The target is the putative zinc ribbon domain-containing protein.

Target sequence: MEKTYKNCQSCGMPIKKDPSGGGTNKDGSQNSMYCSYCFVEGEFTSPEIDTAEKMQVFCKVKLKEMGFPGFIAGFFTKGIPKLERWKLK

Starting nanobody, numbered sequentially along its chain: EVQLVESGGGVVQPGGSLRLSCAASGFTISLELTAWYRQAAGIERELIASIDFGGNTAYVDSVKGRFTISRDNSENTMYLQMNSLRAEDTGLYYCARADYLEDSELYWGQGTLVTVSS

The two are predicted to dock like this:
Amino acid sequence: MEKTYKNCQSCGMPIKKDPSGGGTNKDGSQNSMYCSYCFVEGEFTSPEIDTAEKMQVFCKVKLKEMGFPGFIAGFFTKGIPKLERWKLK
Amino acid sequence: EVQLVESGGGVVQPGGSLRLSCAASGFTISLELTAWYRQAAGIERELIASIDFGGNTAYVDSVKGRFTISRDNSENTMYLQMNSLRAEDTGLYYCARADYLEDSELYWGQGTLVTVSS
């Protein structure tokens, strides 16, 4: 059965925040697993971010630029490795 | 149009309490990473409390145990309950929305002044 996700399984963003309602599959249909910032036409938009650790670093950098202390930025990004994109099999 | 309006500031004695409100419009507060910042005179704004999309909260040590961040999704409003206030808590308090996926932009309100003075 297809599982419905409330959050992007790549970056953790709530799908409801995404104006497009999710990313797109290769055939143009809506993808309900990933947001439109991460997944377009069946491919991830930032292929250089290819591990959970790299995604965590990216999100932490963004949060620190906004003034979040490093320990708080780490706290909010600690769940990224548990997202479906980053689970091994 | 994104808009944040802080309210609830005022003058209070040390040991007192205040509850700040942050009314949001133009976005859904429960879908955002949002935070309270404060700015004392001559100092840069500092983050003091934050709440994420899942309702997880984090605080800096100077306010932990005294301040509580919360939100009411039906009112699209975030709150900061401030207890056991100290003179060093005096400052201009802002709520902010962090939009880190697009351009790392913070959207700020105008601030509400909290003065802790005997």

All structures and binding outcomes here are computational estimates, and none has been measured.

## Variant 1

Q: After changing serine 104 to tyrosine, how well does the nanobody bind?

A: Probably less well than the starting design, which remains the baseline. In CDR3, Ser104 hydrogen-bonds to target Lys62 and Glu65. Tyrosine may not reproduce those bonds in this setting, but the variant has no reliable pose to confirm it.

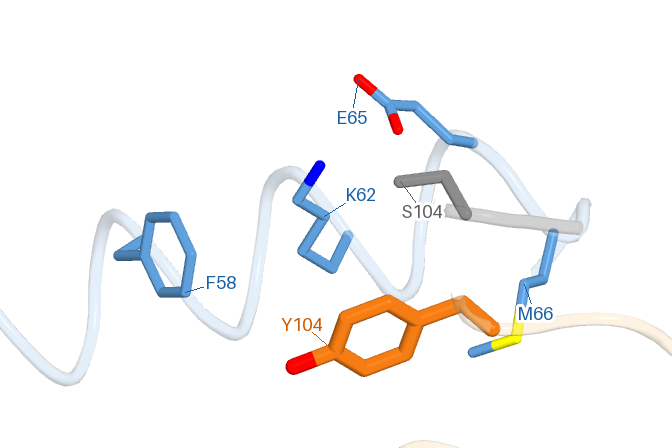
Serine 104 to tyrosine, with the old side chain gray, the new one orange, and target Phe58, Lys62, Glu65 and Met66 blue. Throughout, dashed lines are the polar contacts of just the one model drawn; the text goes by what most predictions agree on, which may be fewer bonds.

## Variant 2

Q: Does changing serine 50 to leucine strengthen or weaken the complex?

A: It is predicted to weaken it, so serine stays. Ser50 in CDR2 sits against target Phe68 and Phe76. Leucine's placement is uncertain; although it suits aromatic neighbours chemically, it may need more room than they leave.

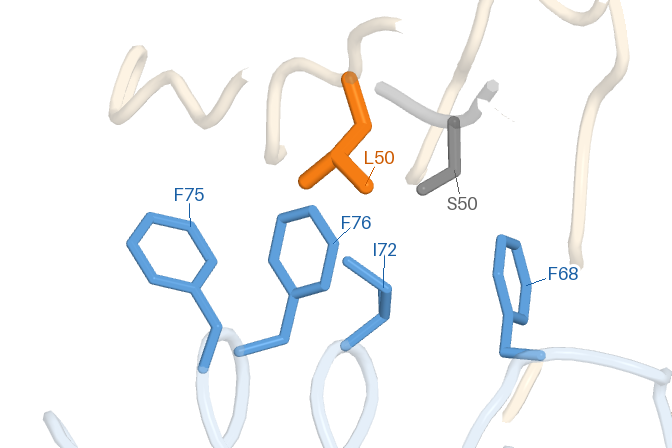
Serine 50 to leucine, with target Phe68, Ile72, Phe75 and Phe76.

## Variant 3

Q: What is the binding consequence of leucine 31 to aspartate, glutamate 32 to aspartate and alanine 58 to phenylalanine?

A: Reduced binding is predicted, and the baseline stands. In CDR1, Leu31 touches target Pro14, Lys16 and Lys17, and Glu32 forms a salt bridge with that same Lys17. Ala58 in CDR2 nestles against target Ile72, Phe75 and Phe76. Shortening the acid or crowding that patch could hurt, but the new contacts are unresolved and no change is isolated.

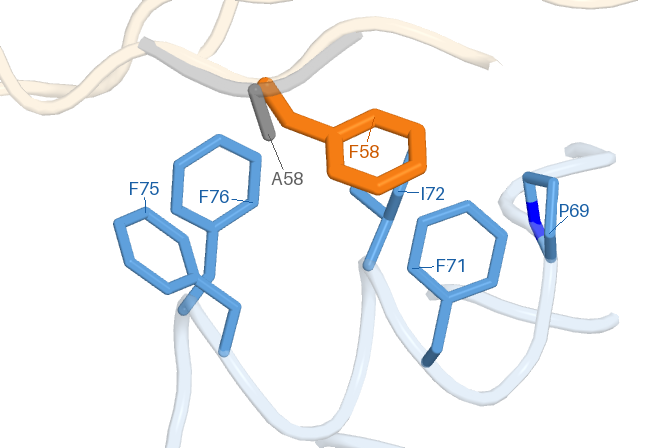
Alanine 58 to phenylalanine, laid onto the baseline pose, with target Pro69, Phe71, Ile72, Phe75 and Phe76.

## Variant 4

Q: After alanine 98 to leucine, serine 104 to leucine and leucine 106 to alanine, how well does the nanobody bind?

A: Probably less well, so none is kept. In the baseline's CDR3, Ala98 meets target Met66 and Phe68, Leu106 also meets Met66, and Ser104 makes hydrogen bonds that a leucine side chain cannot. The variant cannot be placed reliably, and any of the three could be responsible.

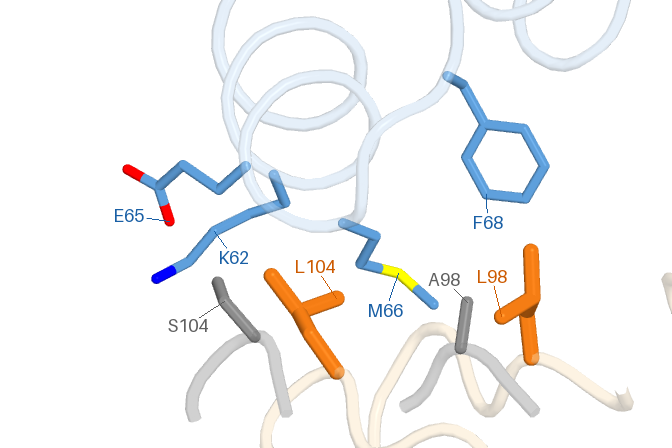
Serine 104 to leucine and alanine 98 to leucine, with target Lys62, Glu65, Met66 and Phe68.

## Variant 5

Q: Do leucine 31 to aspartate, glutamate 32 to arginine and phenylalanine 53 to threonine strengthen or weaken the complex?

A: They are expected to weaken it and are set aside. No dependable pose emerges, but arginine would put a positive charge where Glu32 pairs with target Lys17. The other changes remove hydrophobic side chains, Leu31 and CDR2's Phe53, that rest on target Pro14. Either effect could contribute.

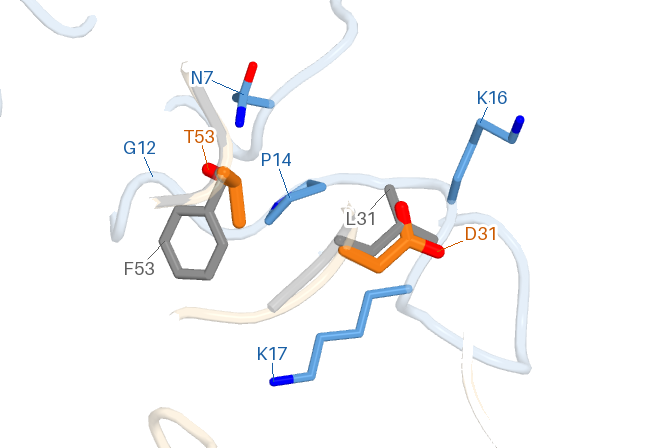
Leucine 31 to aspartate and phenylalanine 53 to threonine, laid onto the baseline pose, with target Asn7, Gly12, Pro14, Lys16 and Lys17.

## Variant 6

Q: What does leucine 31 to phenylalanine alone mean for binding?

A: Predicted binding falls, and leucine stays. Leu31 lies along target Pro14, Lys16 and Lys17, whereas the ring's position is uncertain. Both side chains are hydrophobic, which suggests that size or shape matters here.

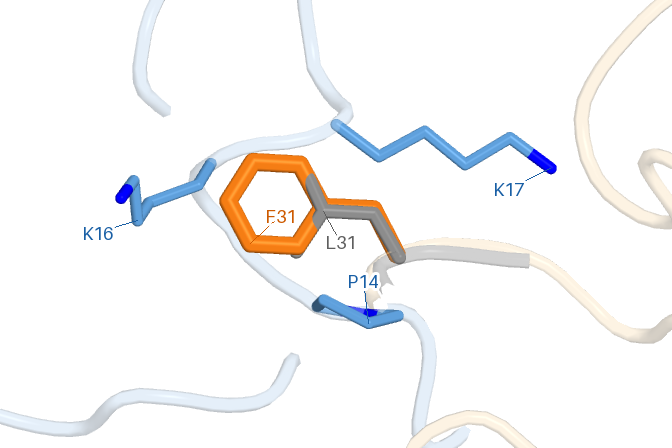
Leucine 31 to phenylalanine, laid onto the baseline pose, with target Pro14, Lys16 and Lys17.

## Variant 7

Q: After glutamate 105 to arginine, how well does the nanobody bind?

A: Probably better than before, and Arg105 enters the baseline. This CDR3 position only grazes target Met66 with either side chain, so its own contacts do not explain the gain. Nearby, binder Leu101 picks up contact with target Lys17, possibly reflecting an adjustment of the loop.

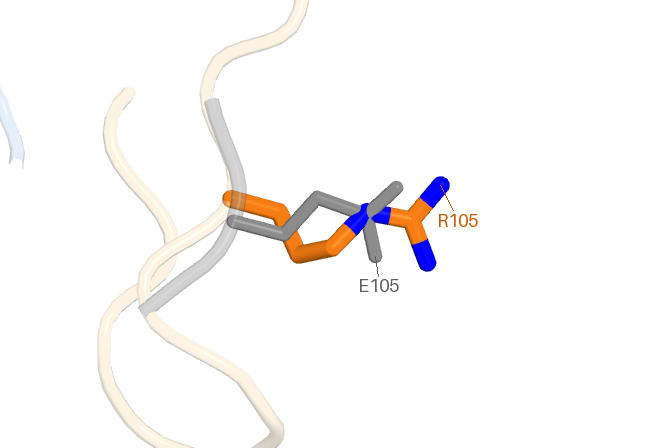
Glutamate 105 to arginine, with no target residue close enough to draw.

## Variant 8

Q: Do leucine 31 to isoleucine, aspartate 52 to glycine and phenylalanine 53 to serine strengthen or weaken the complex?

A: They weaken it greatly in the prediction and are dropped. In the baseline, Leu31, Asp52 and Phe53 touch target Lys16, Phe76 and Pro14, respectively. Glycine and serine offer much less packing surface and might loosen CDR2, although the new arrangement is unclear and isoleucine may share the blame.

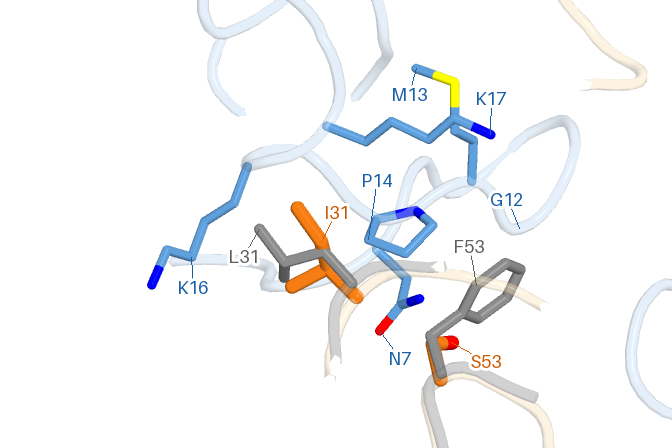
Leucine 31 to isoleucine and phenylalanine 53 to serine, with target Asn7, Gly12, Met13, Pro14, Lys16 and Lys17.

## Variant 9

Q: What is the binding consequence of leucine 106 to valine?

A: Predicted binding is essentially unaltered, so the baseline keeps leucine. The smaller valine still reaches target Met66. Elsewhere, binder Ser50 gains contact with target Phe68, while binder Leu101 loses target Lys17. Leucine's extra bulk appears unnecessary.

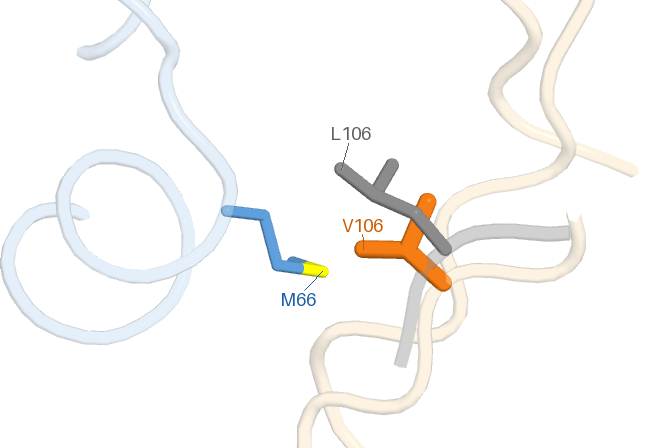
Leucine 106 to valine, with target Met66.

## Variant 10

Q: After leucine 31 to isoleucine, leucine 33 to isoleucine and tyrosine 100 to lysine, how well does the nanobody bind?

A: Probably far less well, and the baseline holds. Beforehand, Leu31 touches target Lys16, Leu33 in CDR1 meets target Phe68 and Phe76, and Tyr100 in CDR3 lies against target Lys62, Leu63 and Met66. Lysine could bring an unwelcome charge to this largely hydrophobic surface. With three changes and no trustworthy pose, that remains an inference.

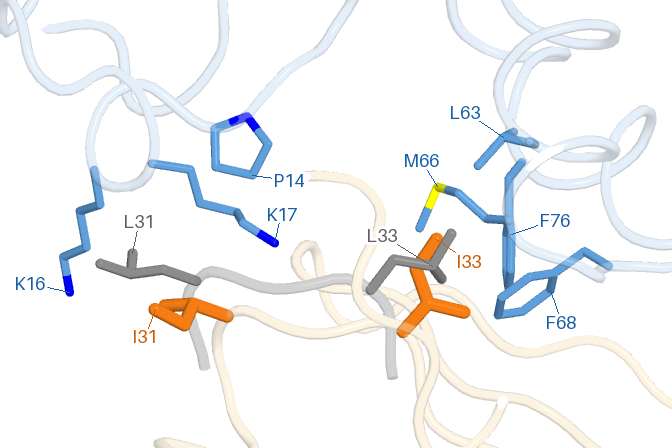
Leucines 33 and 31 to isoleucine, with target Pro14, Lys16, Lys17, Leu63, Met66, Phe68 and Phe76.

## Variant 11

Q: Do glycine 54 to asparagine, leucine 101 to tryptophan and serine 104 to tyrosine strengthen or weaken the complex?

A: They are predicted to strengthen it, and all three join the baseline. Leu101 touches target Met13, Lys17 and Tyr37; the broader Trp101 covers target Cys11, Met13, Pro14 and Lys17 and hydrogen-bonds to the Cys11 backbone. Position 104 trades a hydrogen bond to target Glu65 for packing against Phe58 and Lys62. Position 54 in CDR2 makes no consistent contact either way.

Elsewhere, binder Ala98 loses target Met66, binder Tyr100 loses target Lys62, and binder Arg97 comes near the like-charged target Lys17. Since tyrosine 104 alone is unfavourable in the starting design, tryptophan is a plausible source of the gain, but its effect is not isolated.

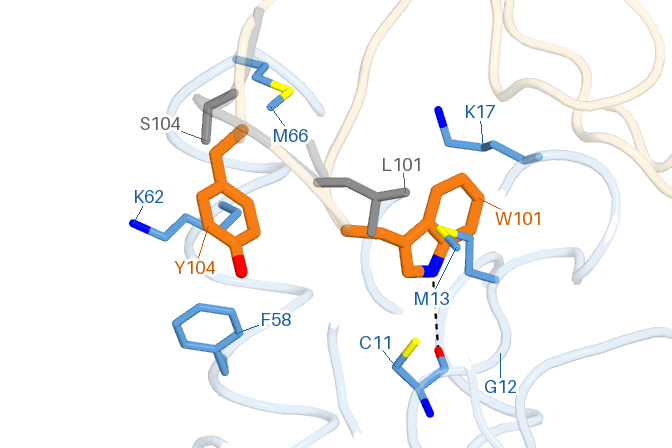
Leucine 101 to tryptophan and serine 104 to tyrosine, with target Cys11, Gly12, Met13, Lys17, Phe58, Lys62 and Met66.

## Variant 12

Q: What does tyrosine 59 to arginine mean for binding?

A: Binding is expected to stay about the same, and tyrosine is retained. Either side chain at this CDR2 position merely brushes target Phe71 and Ile72, which may be why the added charge matters little.

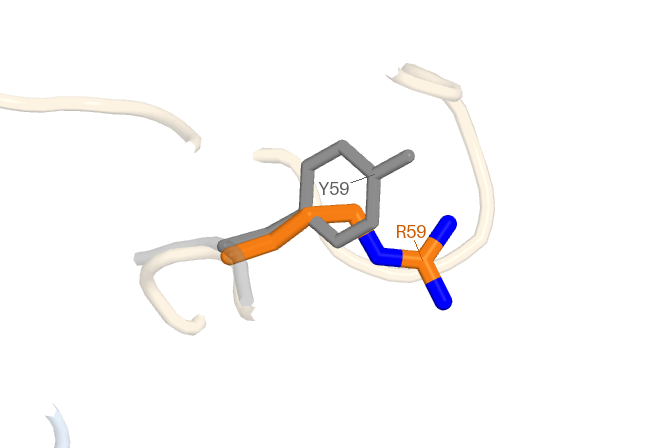
Tyrosine 59 to arginine, with no target residue near enough to show.

## Variant 13

Q: After leucine 33 to threonine, tyrosine 59 to lysine and tyrosine 100 to valine, how well does the nanobody bind?

A: Probably much less well, so the baseline is unchanged. Leu33 rests against target Phe68 and Phe76, and Tyr100 against target Cys59 and Leu63, while Tyr59 is peripheral. The new contacts cannot be assigned, but shorter side chains at 33 and 100 could leave gaps in the hydrophobic packing.

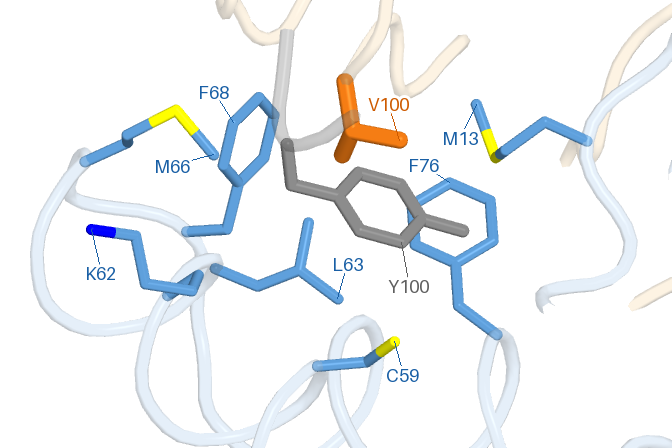
Tyrosine 100 to valine, with target Met13, Cys59, Lys62, Leu63, Met66, Phe68 and Phe76.

## Variant 14

Q: Does leucine 106 to alanine alone strengthen or weaken the complex?

A: It greatly strengthens the modelled complex and is carried forward. Leu106 touches target Met66, whereas Ala106 has no steady partner. Binder Leu47, Phe53 and Ala98 gain contacts with target Gly67, Gly12 and Met66, respectively. Meanwhile, Trp101 loses target Met13, and Tyr104 loses target Phe58 and Lys62.

Trimming the side chain further than valine may let the nanobody settle differently. Variant 4 includes this same change, a reminder that a group's outcome need not apply to each member.

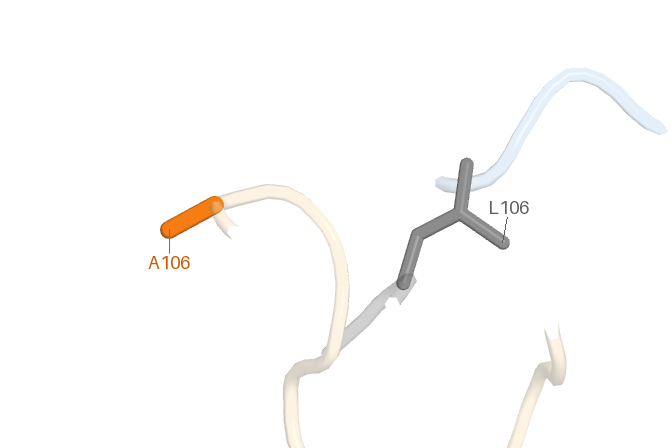
Leucine 106 to alanine, with the old binder laid onto the new pose and no target residue close enough to draw.

## Variant 15

Q: What is the binding consequence of arginine 105 to phenylalanine?

A: Sharply reduced binding is predicted, so arginine stays. In this baseline, Arg105 lies against target Glu65 and Met66. A flexible, positive side chain may suit the acidic neighbour better than a rigid ring, though the variant's pose is too uncertain to tell.

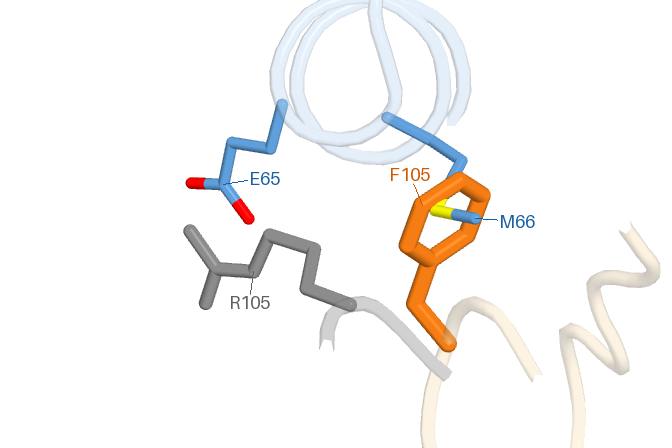
Arginine 105 to phenylalanine, laid onto the baseline pose, with target Glu65 and Met66.

## Variant 16

Q: After glutamate 32 to asparagine, aspartate 52 to serine and arginine 105 to phenylalanine, how well does the nanobody bind?

A: Probably far less well, and none is adopted. Neutral asparagine cannot keep the salt bridge to target Lys17, and serine may lose contact with target Phe76. No reliable pose is available, and phenylalanine 105 is already very costly alone, so the effect of the other two is unknown.

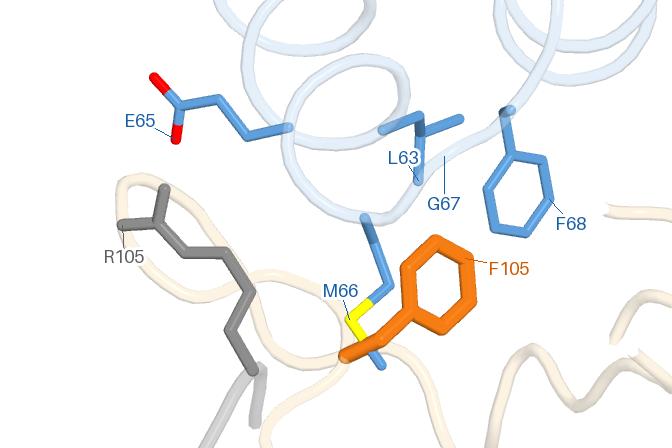
Arginine 105 to phenylalanine in this variant, laid onto the baseline pose, with target Leu63, Glu65, Met66, Gly67 and Phe68.

## What the target wants

Variant 14 is the best design overall, with far better predicted binding than the start. It carries glycine 54 to asparagine, leucine 101 to tryptophan, serine 104 to tyrosine, glutamate 105 to arginine and leucine 106 to alanine.

Final sequence: EVQLVESGGGVVQPGGSLRLSCAASGFTISLELTAWYRQAAGIERELIASIDFNGNTAYVDSVKGRFTISRDNSENTMYLQMNSLRAEDTGLYYCARADYWEDYRAYWGQGTLVTVSS

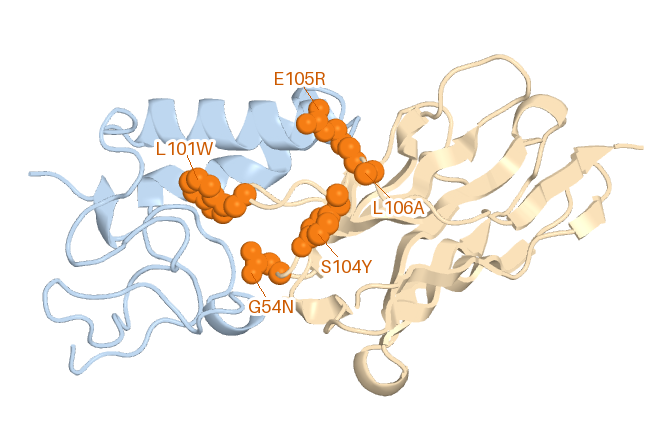
The final complex, with the target pale blue, the binder pale orange and side chains that differ from the start as orange spheres.

The predictions favor close packing over the target's hydrophobic surface around Leu63, Phe68, Ile72, Phe75 and Phe76. In the confidently modelled final interface, binder Leu33, Leu47 and Tyr100 supply bulk there, beside small Ser50, Ala58 and Ala98. Aromatic side chains meet the target's loops: Phe53 lies on target Gly12 and Pro14, and Trp101 now touches target Cys11, Tyr37 and Cys38, as well as helical Phe58.

The favored design also keeps its polar pairings. Acidic Glu32 and Asp99 form salt bridges with target Lys17, and Glu102 hydrogen-bonds to target Tyr37. The binder's own framework Tyr37 hydrogen-bonds to the backbone of target Met66.

The clearest predicted preferences, each supported by a single change, are arginine at binder position 105 and alanine at 106. Single changes argue against phenylalanine at 31 or 105 and leucine at 50, while tyrosine at 104 has no demonstrated benefit of its own. More tentatively, the grouped predictions favor keeping Glu32 and not shrinking Leu33, Asp52, Phe53 or Tyr100.